# Nanobody mutations against the minor tail protein

Our target is the minor tail protein: MSKIDNFRRELRYNAKVFQVLAEKEIPYLVWHGPDGRTVEAKTPVKGLAILFKTTPMPEGKVLLIVKPTGMKPWVEEITEAILLQRIHNYVRKILS

Here is the starting nanobody, numbered sequentially along its chain: QVQLQESGGGLVQAGGSLRLSCAASERLSDILSIGWYRQAPGKEREFVATINNRGTLKYADSVKGRFTISRDNAKNTVYLQMNSLKPEDTAVYYCAAILERRGRFVMYWGQGTQVTVSS

Predicted structure:
């Protein structure tokens, strides 16, 4: 896979993170680095942020990392088809 | 910089077995996910097996029941036991690990080890 193809895939995946955060009115910051973007959701719960990272993987899969402040991250490789719902489920679980 | 060193590849007859090793320069307990990918000539790299920081094991459908991923924290090494090998398993096998560094998540790849399965 070319670097431009992987960048375009990551952009599409992060758009799904942004969509969930926007629906829930959660502000966020985007951290840029050589290994891609990390989205930091600033939740309304004091002292609780959630880091999201989406990495393009072989076979059209997405590596999704979700890390709430002070907690062990969730790390899974999933299809793009379920990415939006999985992000939604993680945000609901963390904020419930 | 994390170092991942694969070993155990080689030539084997169909139906045979091999065990691959991936020695990590970081403690396995500090790694969020570590596992195996493979790439055959002319094909895309594909997922084989992984073990994550919560102990969850995942396998590609093509290897379920034949391959087993395991870890030895004392030796800082992850293994891929490959049984009932088929010519279709011929590939370069790569170890890959994910760590958190300064609030960022970084993936590291090994150099690969060749597995060749003859009919």
């Amino acid at each position: 896979m070319s670097k431009i193809d992987n960048f375009r895939r990551e952009l599409r995946y992060n758009a799904k993170v942004f969509q969930v955060l926007a629906e829930k009115e959660i502000p966020y910051l985007v951290w840029h680095g050589p290994d891609g973007r990390t989205v930091e959701a600033k939740t309304p719960v004091k002292g609780l942020a959630i880091l999201f990272k989406t990495t393009p993987m072989p076979e059209g899969k997405v590596l999704l990392i979700v890390k709430p402040t002070g907690m062990k991250p969730w790390v899974e490789e999933i299809t793009e088809a379920i990415l939006l719902q999985r992000i939604h489920n993680y945000v609901r679980k963390i904020l419930s | 910089q994390v170092q991942l060193q694969e070993s155990g590849g080689g030539l084997v007859q169909a139906g045979g077995s091999l065990r691959l090793s991936c020695a990590a320069s970081e403690r396995l307990s500090d790694i969020l996910s570590i596992g195996w990918y493979r790439q055959a000539p002319g094909k895309e790299r594909e997922f084989v097996a992984t073990i994550n920081n919560r102990g969850t094991l995942k396998y590609a459908d093509s290897v379920k029941g034949r391959f087993t991923i395991s870890r030895d924290n004392a030796k800082n090494t992850v293994y891929l036991q490959m049984n009932s090998l088929k010519p279709e398993d011929t590939a370069v096998y790569y170890c890959a690990a994910i760590l958190e560094r300064r609030g960022r998540f970084v993936m590291y790849w090994g150099q690969g080890t060749q597995v060749t399965v003859s009919s």

Every structure and binding outcome that follows is a computational estimate, and none has been measured.

## Round 1: L32V

We begin in the binder's CDR1 with L32V, which is predicted to impair binding severely. L32 rests against the target's P73 and V75, whereas the valine variant has no reliably modelled placement. Valine is shorter and may not reach that hydrophobic patch, so the start remains our working design.

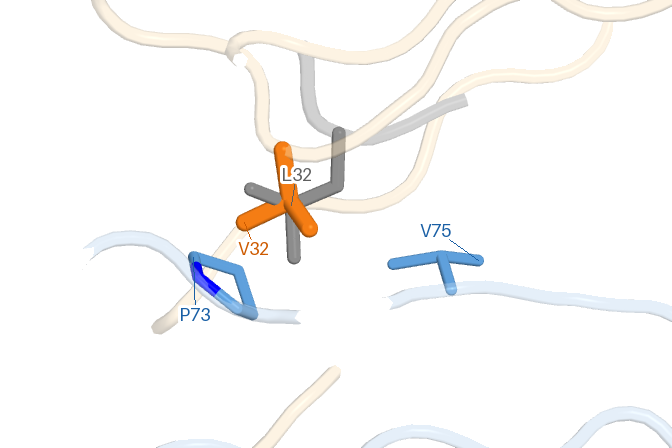
L32V, with the old side chain in gray, the new one in orange, and target residues P73 and V75 in blue. Here and below, any dashes link polar atoms that lie close in one sampled model; the description keeps to bonds found in a majority of the models.

## Round 2: I98L

Next is I98L in CDR3, and it comes out ahead in the prediction. Isoleucine touches the target's L63, while leucine also reaches I65 and V75. Moving the branch away from the backbone seems to suit these hydrophobic strand residues. I98L enters the working design.

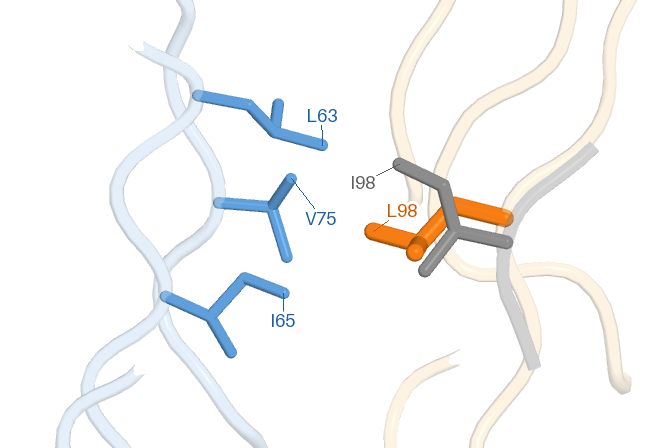
I98L beside target residues L63, I65 and V75.

## Round 3: F105S

With F105S, also in CDR3, predicted binding is sharply reduced. The phenylalanine lies against the target's L51, K53, I65 and K67; with serine, no convincing complex emerges. A small polar group presumably cannot cover these aliphatic residues and lysine stems. We keep F105.

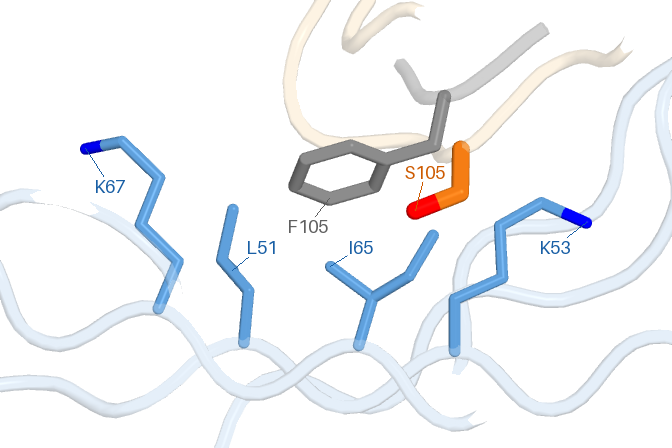
F105S laid onto the earlier design's pose, with target residues L51, K53, I65 and K67.

## Round 4: R54Y

In CDR2, R54Y is computed to be strongly unfavorable. Arginine lies along the target's K72 and W74 and hydrogen-bonds to the K72 backbone. Tyrosine leaves the binder's placement uncertain, perhaps because a rigid ring cannot do both jobs. R54 stays.

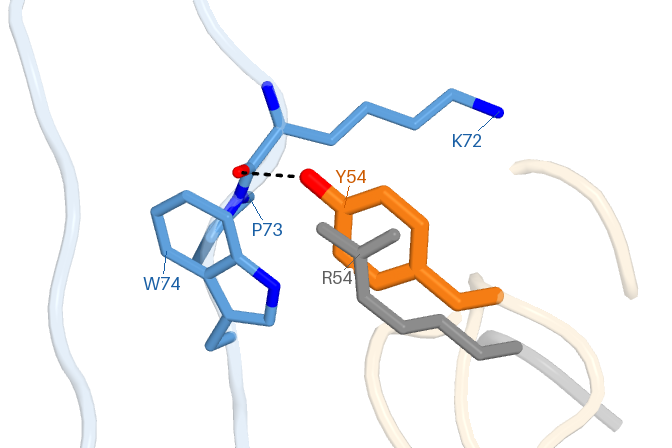
R54Y beside target residues K72, P73 and W74.

## Round 5: L32P

Back in CDR1, L32P comes out far behind in the prediction. Leucine's contact with target P73 and V75 gives way to an ill-defined complex. Like valine, proline has less reach, and it may also distort the loop. We keep leucine.

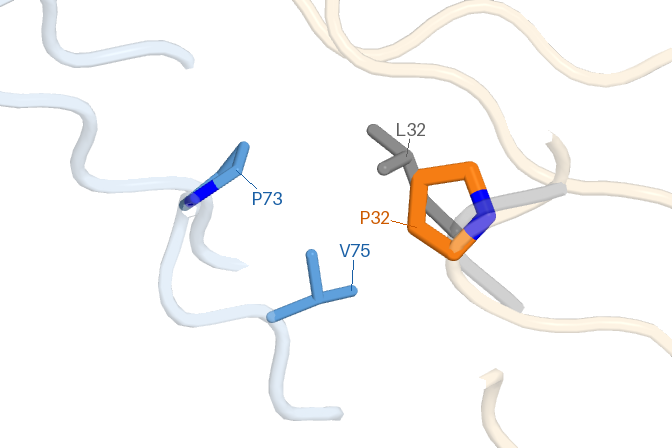
L32P laid onto the earlier design's pose, with target residues P73 and V75.

## Round 6: R54L

The CDR2 mutation R54L is predicted to impair binding greatly, and no dependable binding geometry remains. Leucine could in principle lean on the target's W74, but its side chain cannot hydrogen-bond to the K72 backbone, which may be the problem. The working design is unchanged.

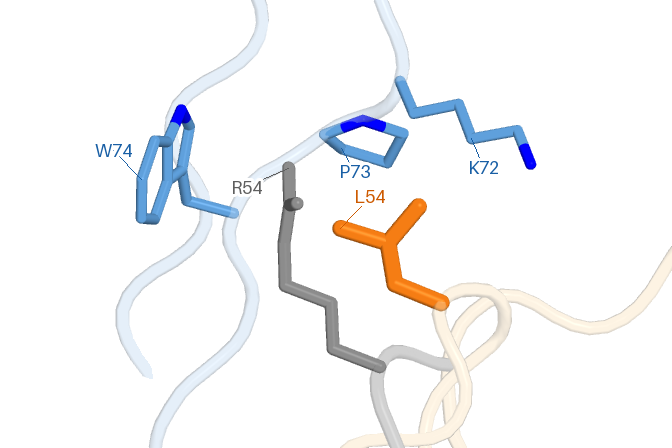
R54L beside target residues K72, P73 and W74.

## Round 7: S33Q and R54K

Now S33Q in CDR1 comes with R54K in CDR2, and predicted binding is reduced. Glutamine settles against the target's V75, which serine only grazes, but lysine makes no lasting contact. The binder's N52 also loses its hydrogen bond to the V75 backbone, and N53 its packing against K72.

Positive charge alone seems insufficient at position 54, although we cannot separate the two mutations. Neither is kept.

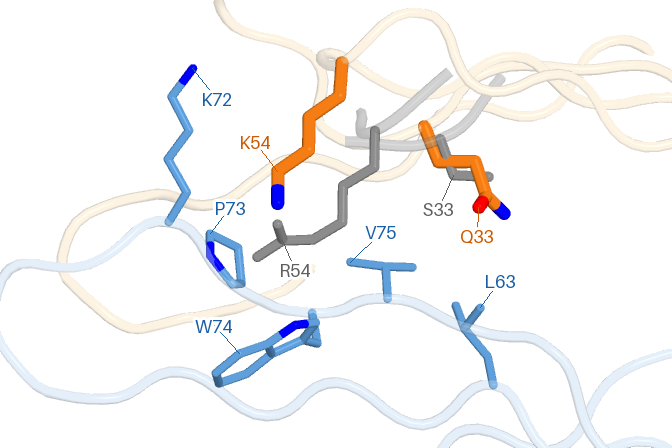
S33Q and R54K with target residues L63, K72, P73, W74 and V75.

## Round 8: R54Q and E100Q

Together, R54Q in CDR2 and E100Q in CDR3 are computed to be highly unfavorable. Each neutralizes an interface residue: R54 lies against target K72 and W74, and E100 against target K67. The variant cannot be placed with confidence, and either change could be responsible. Both are dropped.

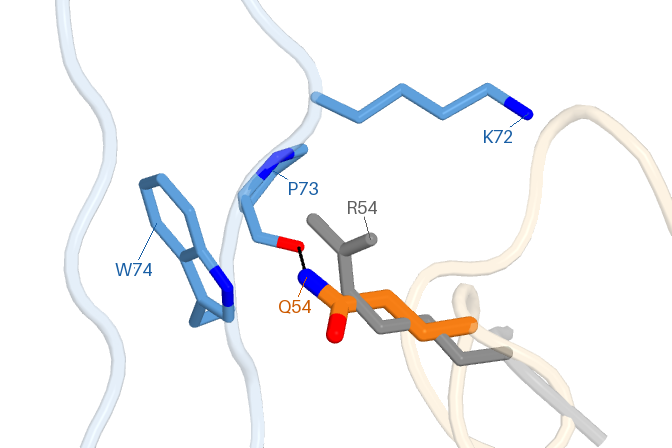
R54Q beside target residues K72, P73 and W74.

## Round 9: N53W

N53W, in CDR2, falls far behind in the prediction. N53 nestles against the target's K72, hydrogen-bonding to it through backbone and also to the backbone of P73. Tryptophan yields no trustworthy arrangement, plausibly because it is too bulky for this close approach to a loop. Asparagine stays.

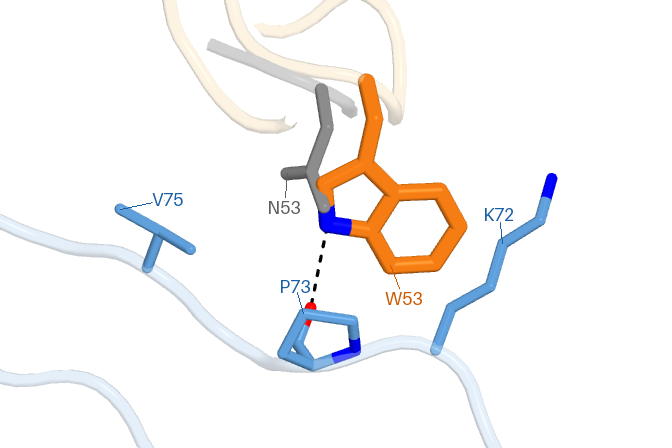
N53W beside target residues K72, P73 and V75.

## Round 10: N53D and R54Y

Combining N53D with R54Y greatly reduces predicted binding. CDR2's hold on target K72, P73 and W74 is replaced by an uncertain placement. Since R54Y alone already fares very poorly, we learn little about aspartate, and we carry neither forward.

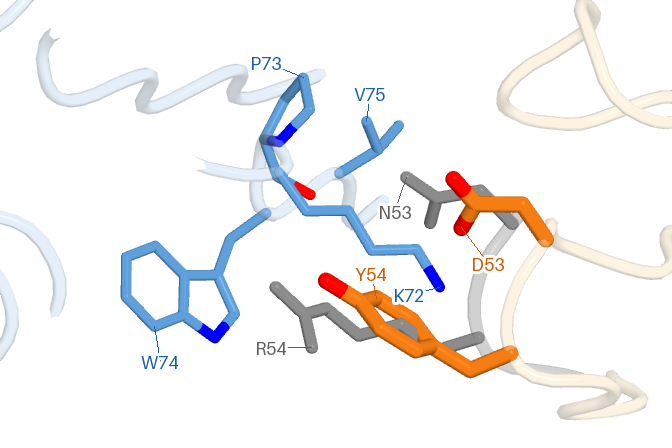
N53D and R54Y laid onto the earlier design's pose, with target residues K72, P73, W74 and V75.

## Round 11: L98V

We return to CDR3 with L98V, which is predicted to improve binding. Valine keeps the contact with target L63 but gives up I65 and V75. Meanwhile, the binder's Y37 gains packing against E77, and R54 a hydrogen bond to the P73 backbone.

The local contacts do not explain the gain; perhaps a smaller residue lets the surrounding interface settle. V98 joins the working design.

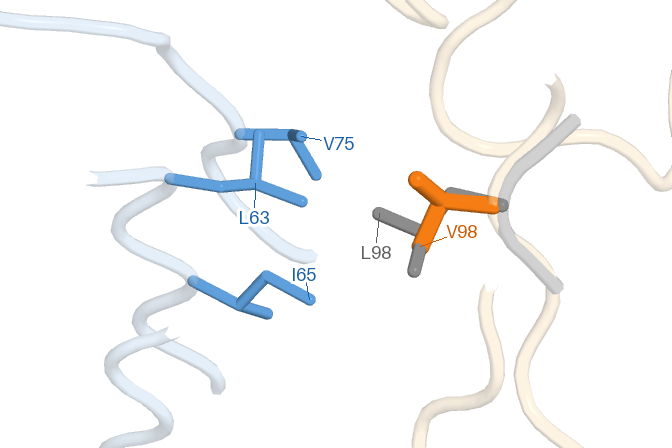
L98V beside target residues L63, I65 and V75.

## Round 12: M107I

With M107I in CDR3, predicted binding is essentially unchanged. Methionine touches the target's M57, and isoleucine adds T55 and L63. Notice that touching more residues brings no clear advantage here. We stay with methionine.

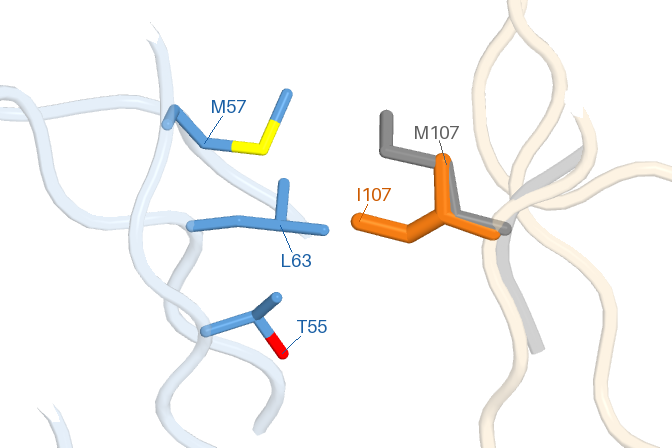
M107I beside target residues T55, M57 and L63.

## Round 13: R104P

R104P, in the same loop, is computed to be unfavorable. Arginine forms a salt bridge with the target's D35, while proline simply rests against T38. The cost may come from losing the charge pair or from constraining the backbone. We set this mutation aside.

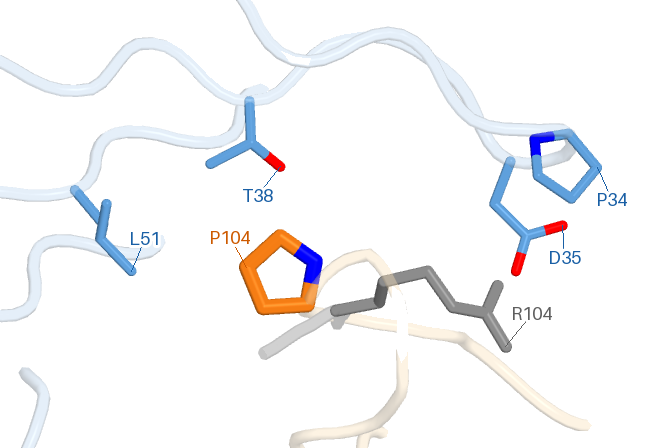
R104P with target residues P34, D35, T38 and L51.

## Round 14: R54M

In CDR2, R54M is predicted to impair binding heavily. Arginine at this point hydrogen-bonds to the backbones of target K72 and P73 while lying against K72 and W74. Methionine gives no well-defined complex, suggesting that length and flexibility cannot replace the guanidinium group. We retain R54.

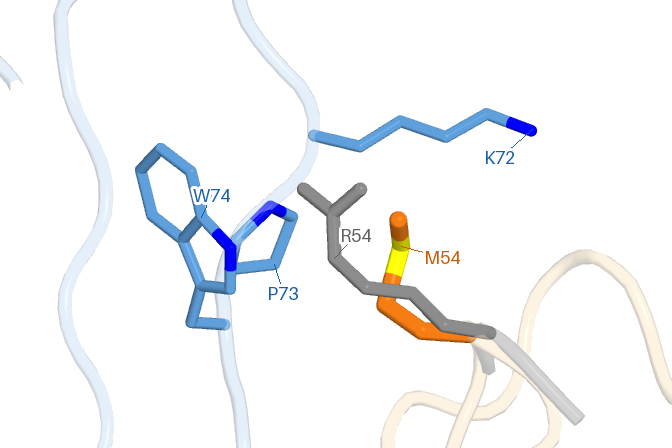
R54M beside target residues K72, P73 and W74.

## Round 15: S33W and R104D

S33W in CDR1 arrives with R104D in CDR3, and the pair is computed to be favorable. Where serine only brushes target V75, tryptophan spreads across M57, L63 and V75. Aspartate trades the salt bridge with target D35 for one with K53, and hydrogen-bonds to T38.

Nearby, backbone hydrogen bonds form between binder F105 and target K53, and between binder M107 and target D35. M107 also reaches T55, although the binder's Y37 and V106 lose their packing against E77 and D35, respectively. Hydrophobic coverage and the new polar contacts may both help, but we cannot divide the credit. Both mutations enter the working design.

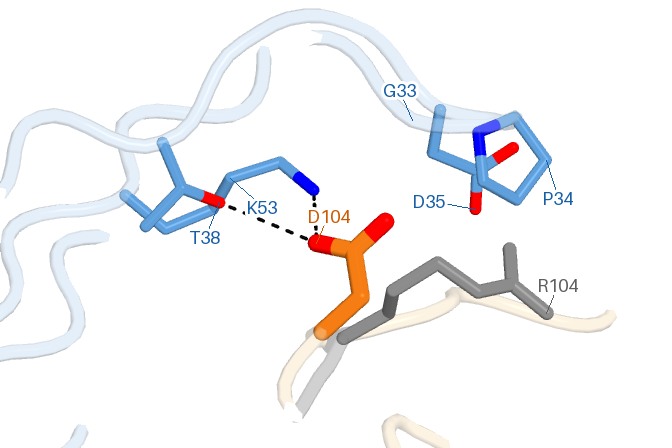
R104D with target residues G33, P34, D35, T38 and K53.

## Round 16: L32Y

L32Y in CDR1 comes out behind in the prediction. Tyrosine keeps the contact with target P73 but loses V75. The binder's N53 loses its backbone hydrogen bond with K72, and E100 its packing and salt bridge with K67, though V106 regains contact with D35. The larger ring may nudge the binder out of position, so leucine stays.

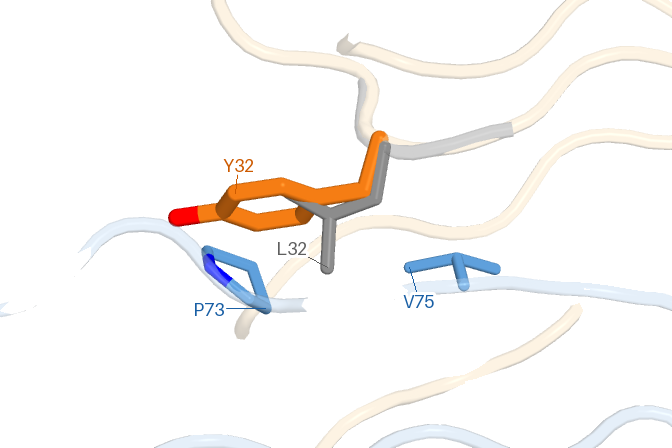
L32Y beside target residues P73 and V75.

## Round 17: M107R

M107R in CDR3 comes out about level in the prediction. Arginine preserves the packing against target T55 and M57 and the backbone hydrogen bond with D35, adding a salt bridge to D35 and a hydrogen bond to the P56 backbone. Binder V106 also touches D35 again, but E100 loses its salt bridge to target K67. These changes may cancel, and we keep M107.

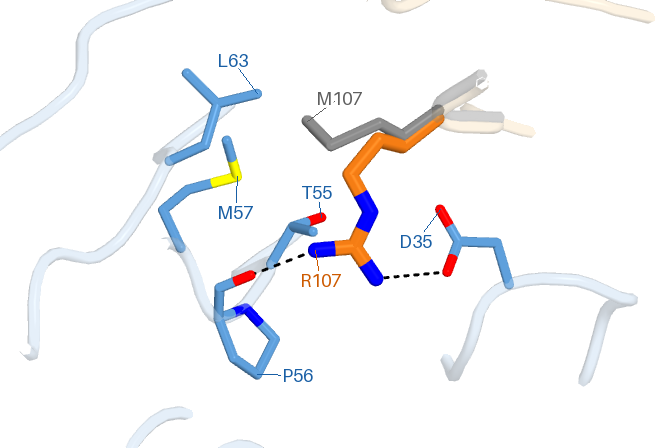
M107R with target residues D35, T55, P56, M57 and L63.

## S33W, I98V and R104D together

The best design overall carries S33W, I98V and R104D. It comes out far ahead of the start in the prediction, with a confidently modelled interface.

Its sequence is: QVQLQESGGGLVQAGGSLRLSCAASERLSDILWIGWYRQAPGKEREFVATINNRGTLKYADSVKGRFTISRDNAKNTVYLQMNSLKPEDTAVYYCAAVLERRGDFVMYWGQGTQVTVSS

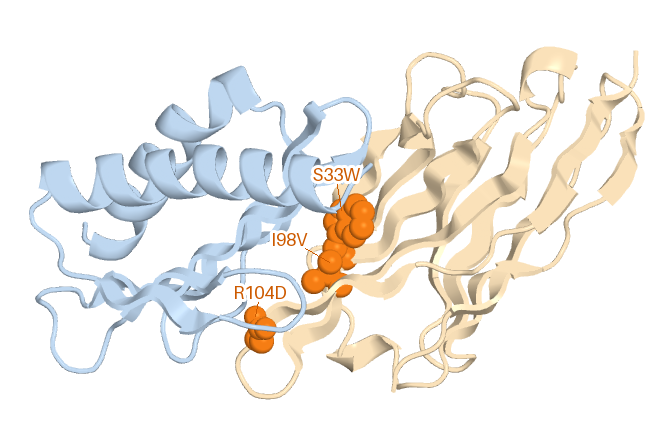
The final complex, with the target in pale blue, the binder in pale orange, and side chains that differ from the start as orange spheres.

So what does this target want from a binder? The predictions favor well-fitted hydrophobic side chains across its strands. That means the binder's aromatic F105 over target L51, K53, I65 and K67, a leucine at 32 spanning P73 and V75, and a compact valine at 98 against L63. They also favor tryptophan at 33 together with aspartate at 104, which faces target K53.

Along the target's K72 to V75, they favor CDR2's hydrogen bonds to the backbone, with asparagine at 53 and arginine at 54. Binder position 107 is more tolerant, accepting isoleucine or arginine with little change. N52 and the framework contacts around target P58 and E59 remain untested, and E100 is never changed alone.

Finally, the predictions argue against shortening or enlarging the binder's L32, putting tryptophan at 53, replacing R54, placing proline at 104, or trading the F105 ring for a small polar group.